A tyrosine sits in a loop of our target, a TusA family sulfurtransferase from Candidatus Desantisbacteria. Near it lie a helix with exposed hydrophobic side chains and several acidic residues, and facing them is an antibody Fv.

Target: MKVNATLDAVGLYCPVPVMLTTEKMKELKKGDTLEILTDDPDSLEDIPNWCKIADHRFLKIARENGIYRFYLQKESIDESN

Starting antibody: VH: QVQLQESGPGLVKPSETLSLTCTVSGFLDEGNLWHWVRQAPGKGLEWLGVILLDGNAFYNTPFTSRLTISVDTSKNQFSLKLSSVTAADTAVYYCAREEKDGTVHWGQGTLVTVSS VL: EIVLTQSPDFQSVTPKEKVTITCRASQSVSSRLHWYQQKPDQSPKLLIKHASTLESGIPSRFSGSGSGTDFTLTINSLEAEDAATYYCQQYKQFTLTFGQGTKLEIK

Folding the sequences together gives this model.
């Protein structure tokens, strides 16, 4: 999958991966795809929930060698919070 | 065992900048969170903020305009600067290292008094 | 911001009795809550992590339970050295927050 940005959060843990995701999304334009790497199981709840609340599109998740890869697409024009 | 030690002036004048350093035994390692927490005399614990080794920092909301946390990996230190202090900033200041499994190592704490 | 409200603020207890302390969150924190013990003039000491996991080296008389918004710290048979102030702390999101504390004294 083509991605516009990658956030490497491997080795980080709740609440850091989702907080870094929030900050990274502010840098992206509508339609951009963000890949997020994390090995924190709490991200399985946090990142999809944040994506829904922030009104962005959740594309897919993959897991390989203990690393989760989330693929989100920026949709919301409201970047506050 | 990781040990943390706060250091800095114990007395700061109002309107000046409070500056503290936390020295970590060994070295600052990746994958941990490096916190500052304070406790005013007779009061509860108040989280001030956290820094990652890449320089990303997150602050408690009322402190975002006055607080800077920084890291110096060459000295195995992370630091706190709190500007424009008042008597309300008198507290014991703790540094802490949080590990991925939730374990937290605390410094001994250092009292900082803001007084004329 | 997630506010944590502890109950009671203060409790005086006879040794060997069971003690419970509650922590209520203003919104769900799942199980992302720690319990700390702090004795006078000492740093906080982690007792329970992730709502219910006993930290290494902590006596088994301490236990934690709950999820979502309601959490409980239990001391099954109080010892004299358990006189301290106890804090809950959530790590669901930044800003990290602590409860206001529960002071426990031995009668």
């Amino acid at each position: 999958m083509k991605v516009n940005a990658t956030l490497d959060a491997v080795g980080l843990y709740c609440p850091v991966p989702v907080m870094l995701t929030t900050e990274k999304m502010k840098e992206l334009k509508k339609g951009d795809t963000l890949e997020i790497l994390t090995d924190d199981p709490d991200s399985l709840e946090d990142i999809p929930n944040w994506c829904k609340i922030a009104d962005h599109r959740f594309l897919k998740i993959a897991r390989e060698n203990g690393i989760y890869r989330f693929y989100l697409q920026k949709e919301s024009i409201d970047e506050s919070n | 065992q990781v040990q943390l030690q706060e250091s800095g002036p114990g007395l700061v004048k109002p309107s000046e900048t409070l500056s503290l350093t936390c020295t970590v035994s060994g070295f600052l390692d990746e994958g941990n969170l490096w916190h500052w927490v304070r406790q005013a005399p007779g009061k509860g614990l108040e989280w001030l903020g956290v820094i990652l080794l890449d320089g990303n920092a997150f602050y408690n909301t009322p402190f975002t305009s006055r607080l800077t946390i920084s890291v110096d990996t060459s000295k195995n230190q992370f630091s706190l600067k709190l500007s424009s202090v008042t008597a309300a900033d008198t507290a014991v200041y703790y540094c802490a290292r949080e590990e991925k499994d939730g374990t937290v190592h605390w410094g001994q704490g250092t009292l900082v008094t803001v007084s004329s | 911001e997630i506010v944590l409200t502890q109950s009671p603020d203060f409790q005086s207890v006879t040794p060997k009795e069971k003690v419970t302390i509650t922590c209520r969150a203003s919104q769900s924190v799942s199980s992302r809550l720690h319990w700390y013990q702090q004795k006078p003039d000492q740093s906080p000491k982690l007792l329970i992590k992730h709502a219910s996991t006993l930290e290494s080296g902590i006596p088994s008389r301490f236990s934690g339970s709950g999820s979502g918004t309601d959490f409980t710290l239990t001391i099954n048979s109080l010892e004299a050295e358990d006189a301290a102030t106890y804090y809950c702390q959530q790590y669901k999101q930044f800003t990290l927050t602590f409860g206001q504390g529960t002071k426990l004294e031995i009668k």

Every structure and every verdict on binding here is computed, not measured. Numbering runs sequentially along each chain; antibody residues are marked heavy or light, and unmarked ones are the target's.

At the start, heavy CDR3 meets that tyrosine, Y13, heavy CDR2 and light CDR3 cover the hydrophobic patch, and light CDR1 faces D42, E45 and D46. This design is our first running best.

Problem: Is heavy F58M with light Y91W favourable or unfavourable for binding?

Solution: Strongly unfavourable, by prediction. Heavy F58 lies against M19 and L20, and light Y91 against C14. With both replaced, the antibody cannot be placed reliably, and we cannot say which change is responsible.

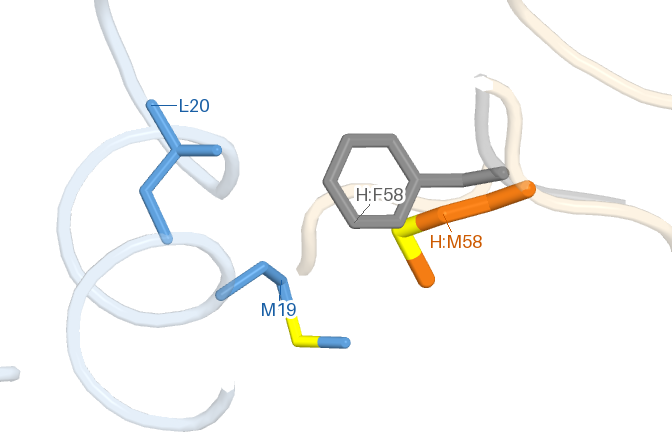
Heavy F58M on the earlier pose beside M19 and L20, with the old side chain gray, the new one orange and target residues blue. The close-ups each come from a single predicted structure, whose polar contacts are dashed; the discussion ignores those that don't recur across predictions.

Problem: If the running best acquires heavy N56K, which way does binding move?

Solution: Upward, most likely. In heavy CDR2, the asparagine rests against L20, whereas the longer, positive lysine reaches E23 and forms a salt bridge. That charge pairing plausibly explains the gain, and the change is carried forward.

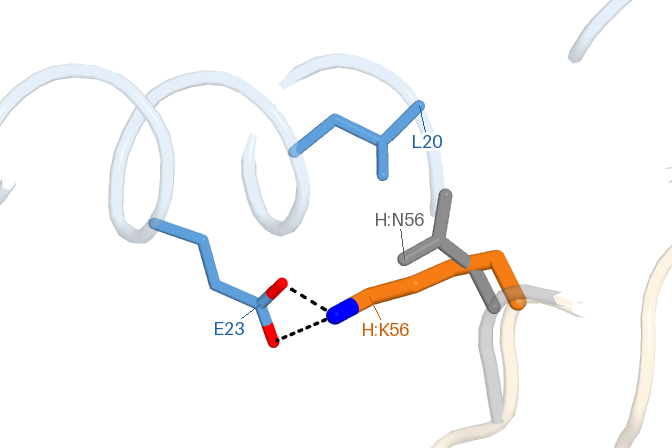
Heavy N56K with L20 and E23.

Problem: A quick check on heavy F58H with heavy E99N: gain, loss or wash?

Solution: A large predicted loss. Heavy F58 now touches M19, L20 and E23, while heavy E99 hydrogen-bonds to Y13 through its backbone. The variant finds no dependable pose. A more polar ring may suit the helix poorly, but the two changes are confounded.

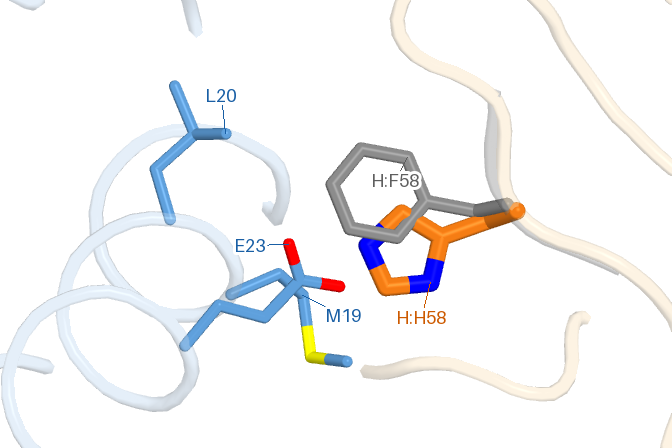
Heavy F58H on the earlier pose, with M19, L20 and E23.

Problem: Is light S30N with light F94V harmful or helpful to the complex?

Solution: Very harmful in the model. Light S30 hydrogen-bonds to E45, and light F94 covers P15, V16 and M19. Valine is probably too short to span that patch, though with two changes and no trustworthy structure, this remains an inference.

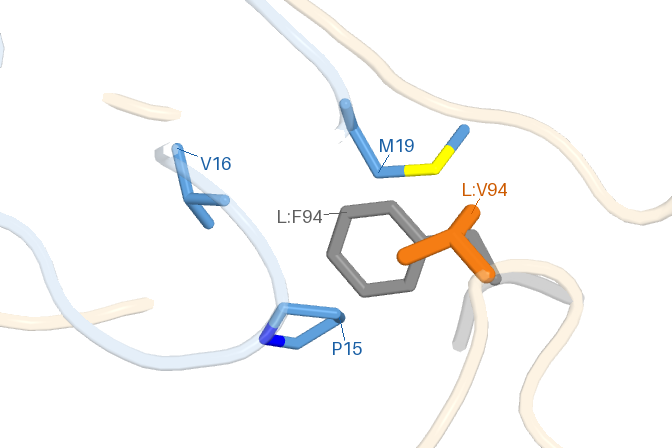
Light F94V on the earlier pose, with P15, V16 and M19.

Problem: Would you call heavy F58Y alone favourable or unfavourable?

Solution: Predicted to be sharply unfavourable. Phenylalanine sits against M19, L20 and E23, and adding just a hydroxyl leaves no convincing complex. Perhaps the spot lacks room for that group, or a partner to repay stripping away its water.

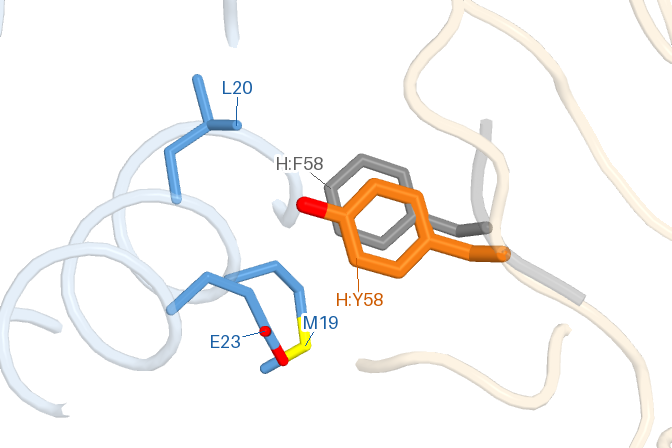
Heavy F58Y with M19, L20 and E23.

Problem: Suppose the running best takes on heavy E98S and heavy K100R; where does binding go?

Solution: Upward, we expect. In CDR3, heavy S98 keeps the backbone hydrogen bond to Y13 but gives up glutamate's packing against it. Heavy R100 retains lysine's contact with Y13 and salt bridge to D39, and adds a hydrogen bond to the G11 backbone. Either that bond or shedding a negative charge near an acidic surface could help. Both changes go forward.

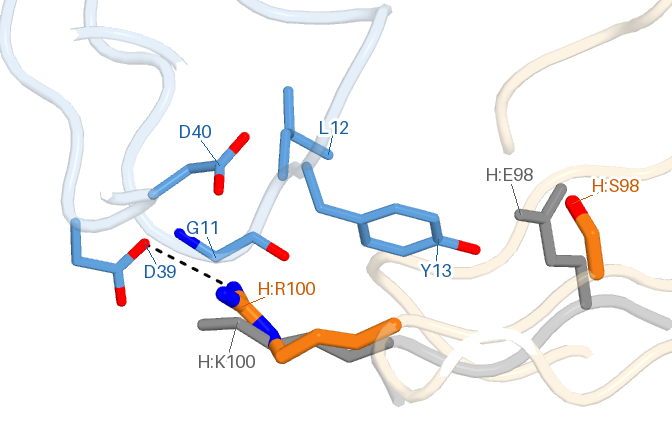
Heavy E98S and heavy K100R with G11, L12, Y13, D39 and D40.

Problem: Gain, loss or wash for heavy S98V?

Solution: A steep computed loss. Serine's backbone bonds to Y13, and with valine the docking becomes uncertain. Since both serine and the larger glutamate are accommodated, size alone is an unlikely cause; valine's branching near the backbone, or its lack of polarity, may disturb the loop.

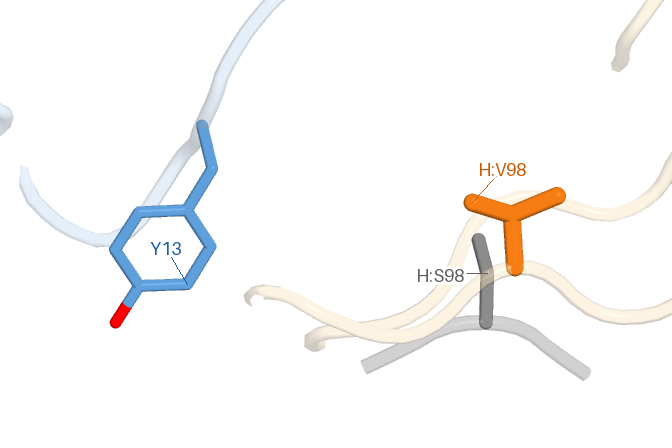
Heavy S98V with Y13.

Problem: Does heavy N32Y with heavy F58I harm or help the complex?

Solution: It is predicted to harm it badly. Heavy N32 only grazes Y13, heavy F58 leans on M19, and the variant has no reliable placement. Losing the flat ring may matter, but so may the added bulk in heavy CDR1.

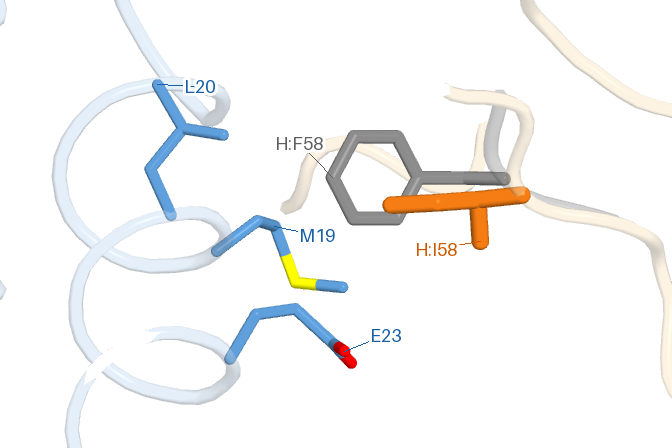
Heavy F58I on the earlier pose, with M19, L20 and E23.

Problem: Is light R32P favourable or unfavourable for binding?

Solution: Highly unfavourable, as modelled. This CDR1 arginine lies against C14 and D42 and forms salt bridges with E45 and D46. Proline offers neither reach nor charge and constrains the backbone, which may be why no credible pose emerges.

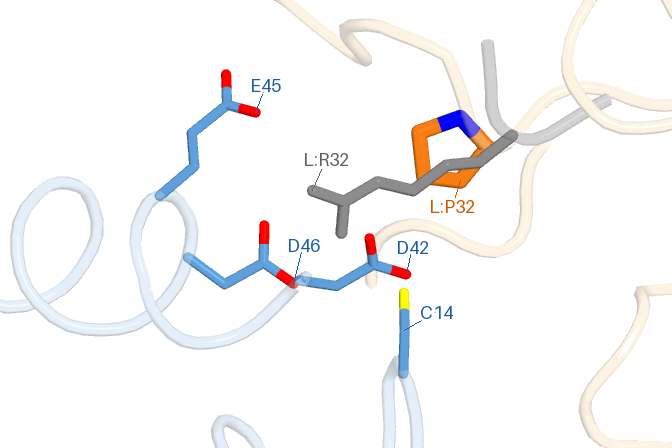
Light R32P with C14, D42, E45 and D46.

Problem: Give the running best heavy E30R, and in which direction does binding move?

Solution: Most likely upward. The glutamate in heavy CDR1 has no lasting contact with the target. Arginine forms a salt bridge with D8, hydrogen-bonds to the backbones of D8 and V10, and lies along L12. Its long, positive side chain appears to extend the interface, and we keep it.

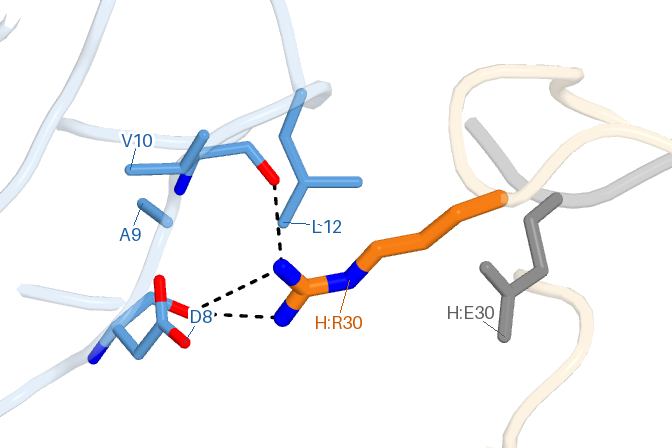
Heavy E30R with D8, A9, V10 and L12.

Problem: What about heavy R100E with light F94Y: gain, loss or wash?

Solution: A major loss is predicted. Heavy R100 pairs with D39, touches Y13 and bonds to the G11 and D39 backbones; light F94 covers P15, V16 and M19. No clear pose remains. Glutamate could repel D39, and a hydroxyl could sit poorly on the hydrophobic patch, but neither is tested alone.

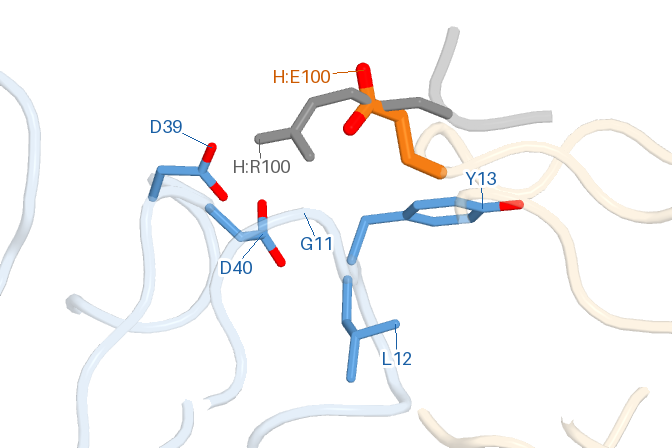
Heavy R100E on the earlier pose, with G11, L12, Y13, D39 and D40.

Problem: Is heavy W34I with heavy R100K harmful or helpful?

Solution: Helpful, by prediction. Neither residue at heavy 34 steadily touches the target. The restored lysine keeps the Y13 contact and D39 salt bridge, and bonds to the backbone of L12 instead of G11 and D39. Elsewhere, light R32 gains a salt bridge to D42, and heavy L33 leaves V16. Isoleucine may reshape the loops indirectly, but the contacts do not settle the cause. Both changes join the running best.

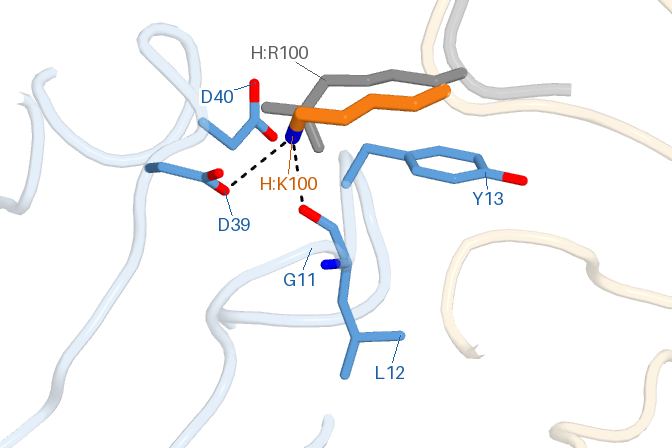
Heavy R100K with G11, L12, Y13, D39 and D40.

Problem: Are light R32Y and light Q93L together favourable or unfavourable?

Solution: Markedly unfavourable in the model. Tyrosine touches and hydrogen-bonds to D42, but loses arginine's C14 contact and its salt bridges to D42, E45 and D46. Light 93 merely brushes P15 either way. Heavy K56 also loses its bridge to E23, and heavy S98 its bonds to Y13, despite new heavy-chain packing on V16 and L20. The missing positive charge is the likelier culprit, though it is not isolated.

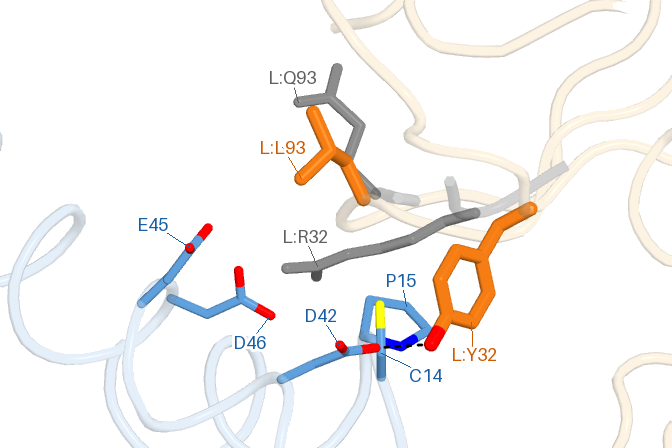
Light R32Y and light Q93L with C14, P15, D42, E45 and D46.

Problem: Were the running best to acquire light S30G, where would binding move?

Solution: Probably nowhere; the prediction stays about flat. Glycine gives up serine's hydrogen bond to E45, which seems dispensable, perhaps because light R32 also engages that acid. The running best keeps serine.

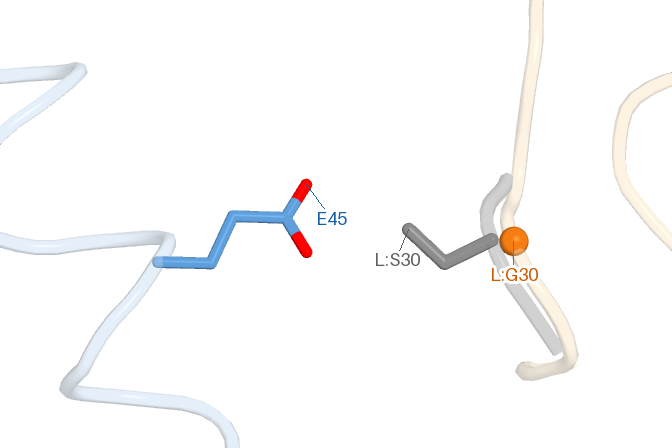
Light S30G with E45.

Problem: A quick check on light Y91M: gain, loss or wash?

Solution: A predicted loss. The CDR3 tyrosine sits against C14, whereas methionine only skims C14 and P15. A flexible chain apparently fills this space less well than the ring, so tyrosine stays.

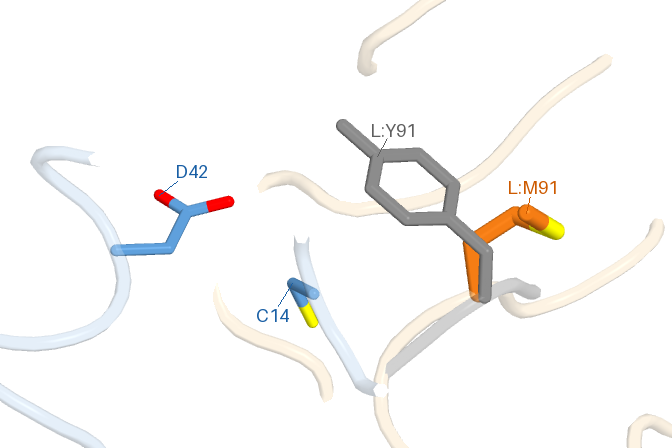
Light Y91M with C14 and D42.

Problem: Is light V29I harmful or helpful to the complex?

Solution: Neither; it computes as roughly neutral. This CDR1 position makes no sustained target contact before or after, so the extra carbon seems to matter little. The running best is unchanged.

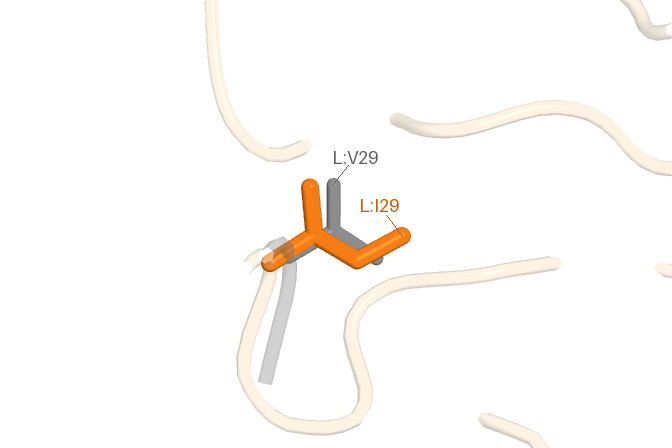
Light V29I, with no target residue near enough to draw.

The best design overall carries heavy E30R, W34I, N56K and E98S, with heavy 100 back at lysine and the light chain unchanged. It is predicted to bind far better than the start, through a confidently modelled interface.

Final antibody: VH: QVQLQESGPGLVKPSETLSLTCTVSGFLDRGNLIHWVRQAPGKGLEWLGVILLDGKAFYNTPFTSRLTISVDTSKNQFSLKLSSVTAADTAVYYCARSEKDGTVHWGQGTLVTVSS VL: EIVLTQSPDFQSVTPKEKVTITCRASQSVSSRLHWYQQKPDQSPKLLIKHASTLESGIPSRFSGSGSGTDFTLTINSLEAEDAATYYCQQYKQFTLTFGQGTKLEIK

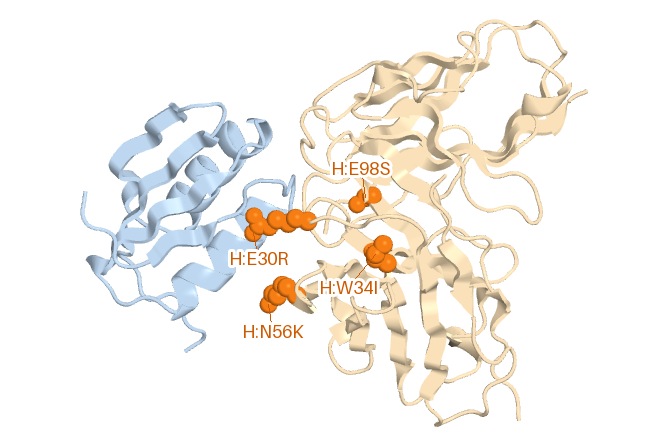
The final complex, with the target pale blue, the antibody pale orange and side chains that differ from the start as orange spheres.

So what does this target want? The predictions favour long, positive side chains opposite its acids: heavy R30 at D8, heavy K56 at E23, lysine or arginine at heavy 100 for D39, and light R32 at D42, E45 and D46. Around Y13 they favour packing from heavy L33 and heavy K100, with backbone hydrogen bonds from heavy G31, heavy S98 and heavy E99. On the hydrophobic surface they favour rings: heavy F58 on M19, light Y91 on C14, and light F94 across P15, V16 and M19.

They tolerate glycine at light 30 and isoleucine at light 29. They argue against tyrosine at heavy 58, valine at heavy 98, methionine at light 91 and giving up light R32. On the weaker evidence of paired changes, they also discourage other replacements of heavy F58 or light F94, and an acid at heavy 100.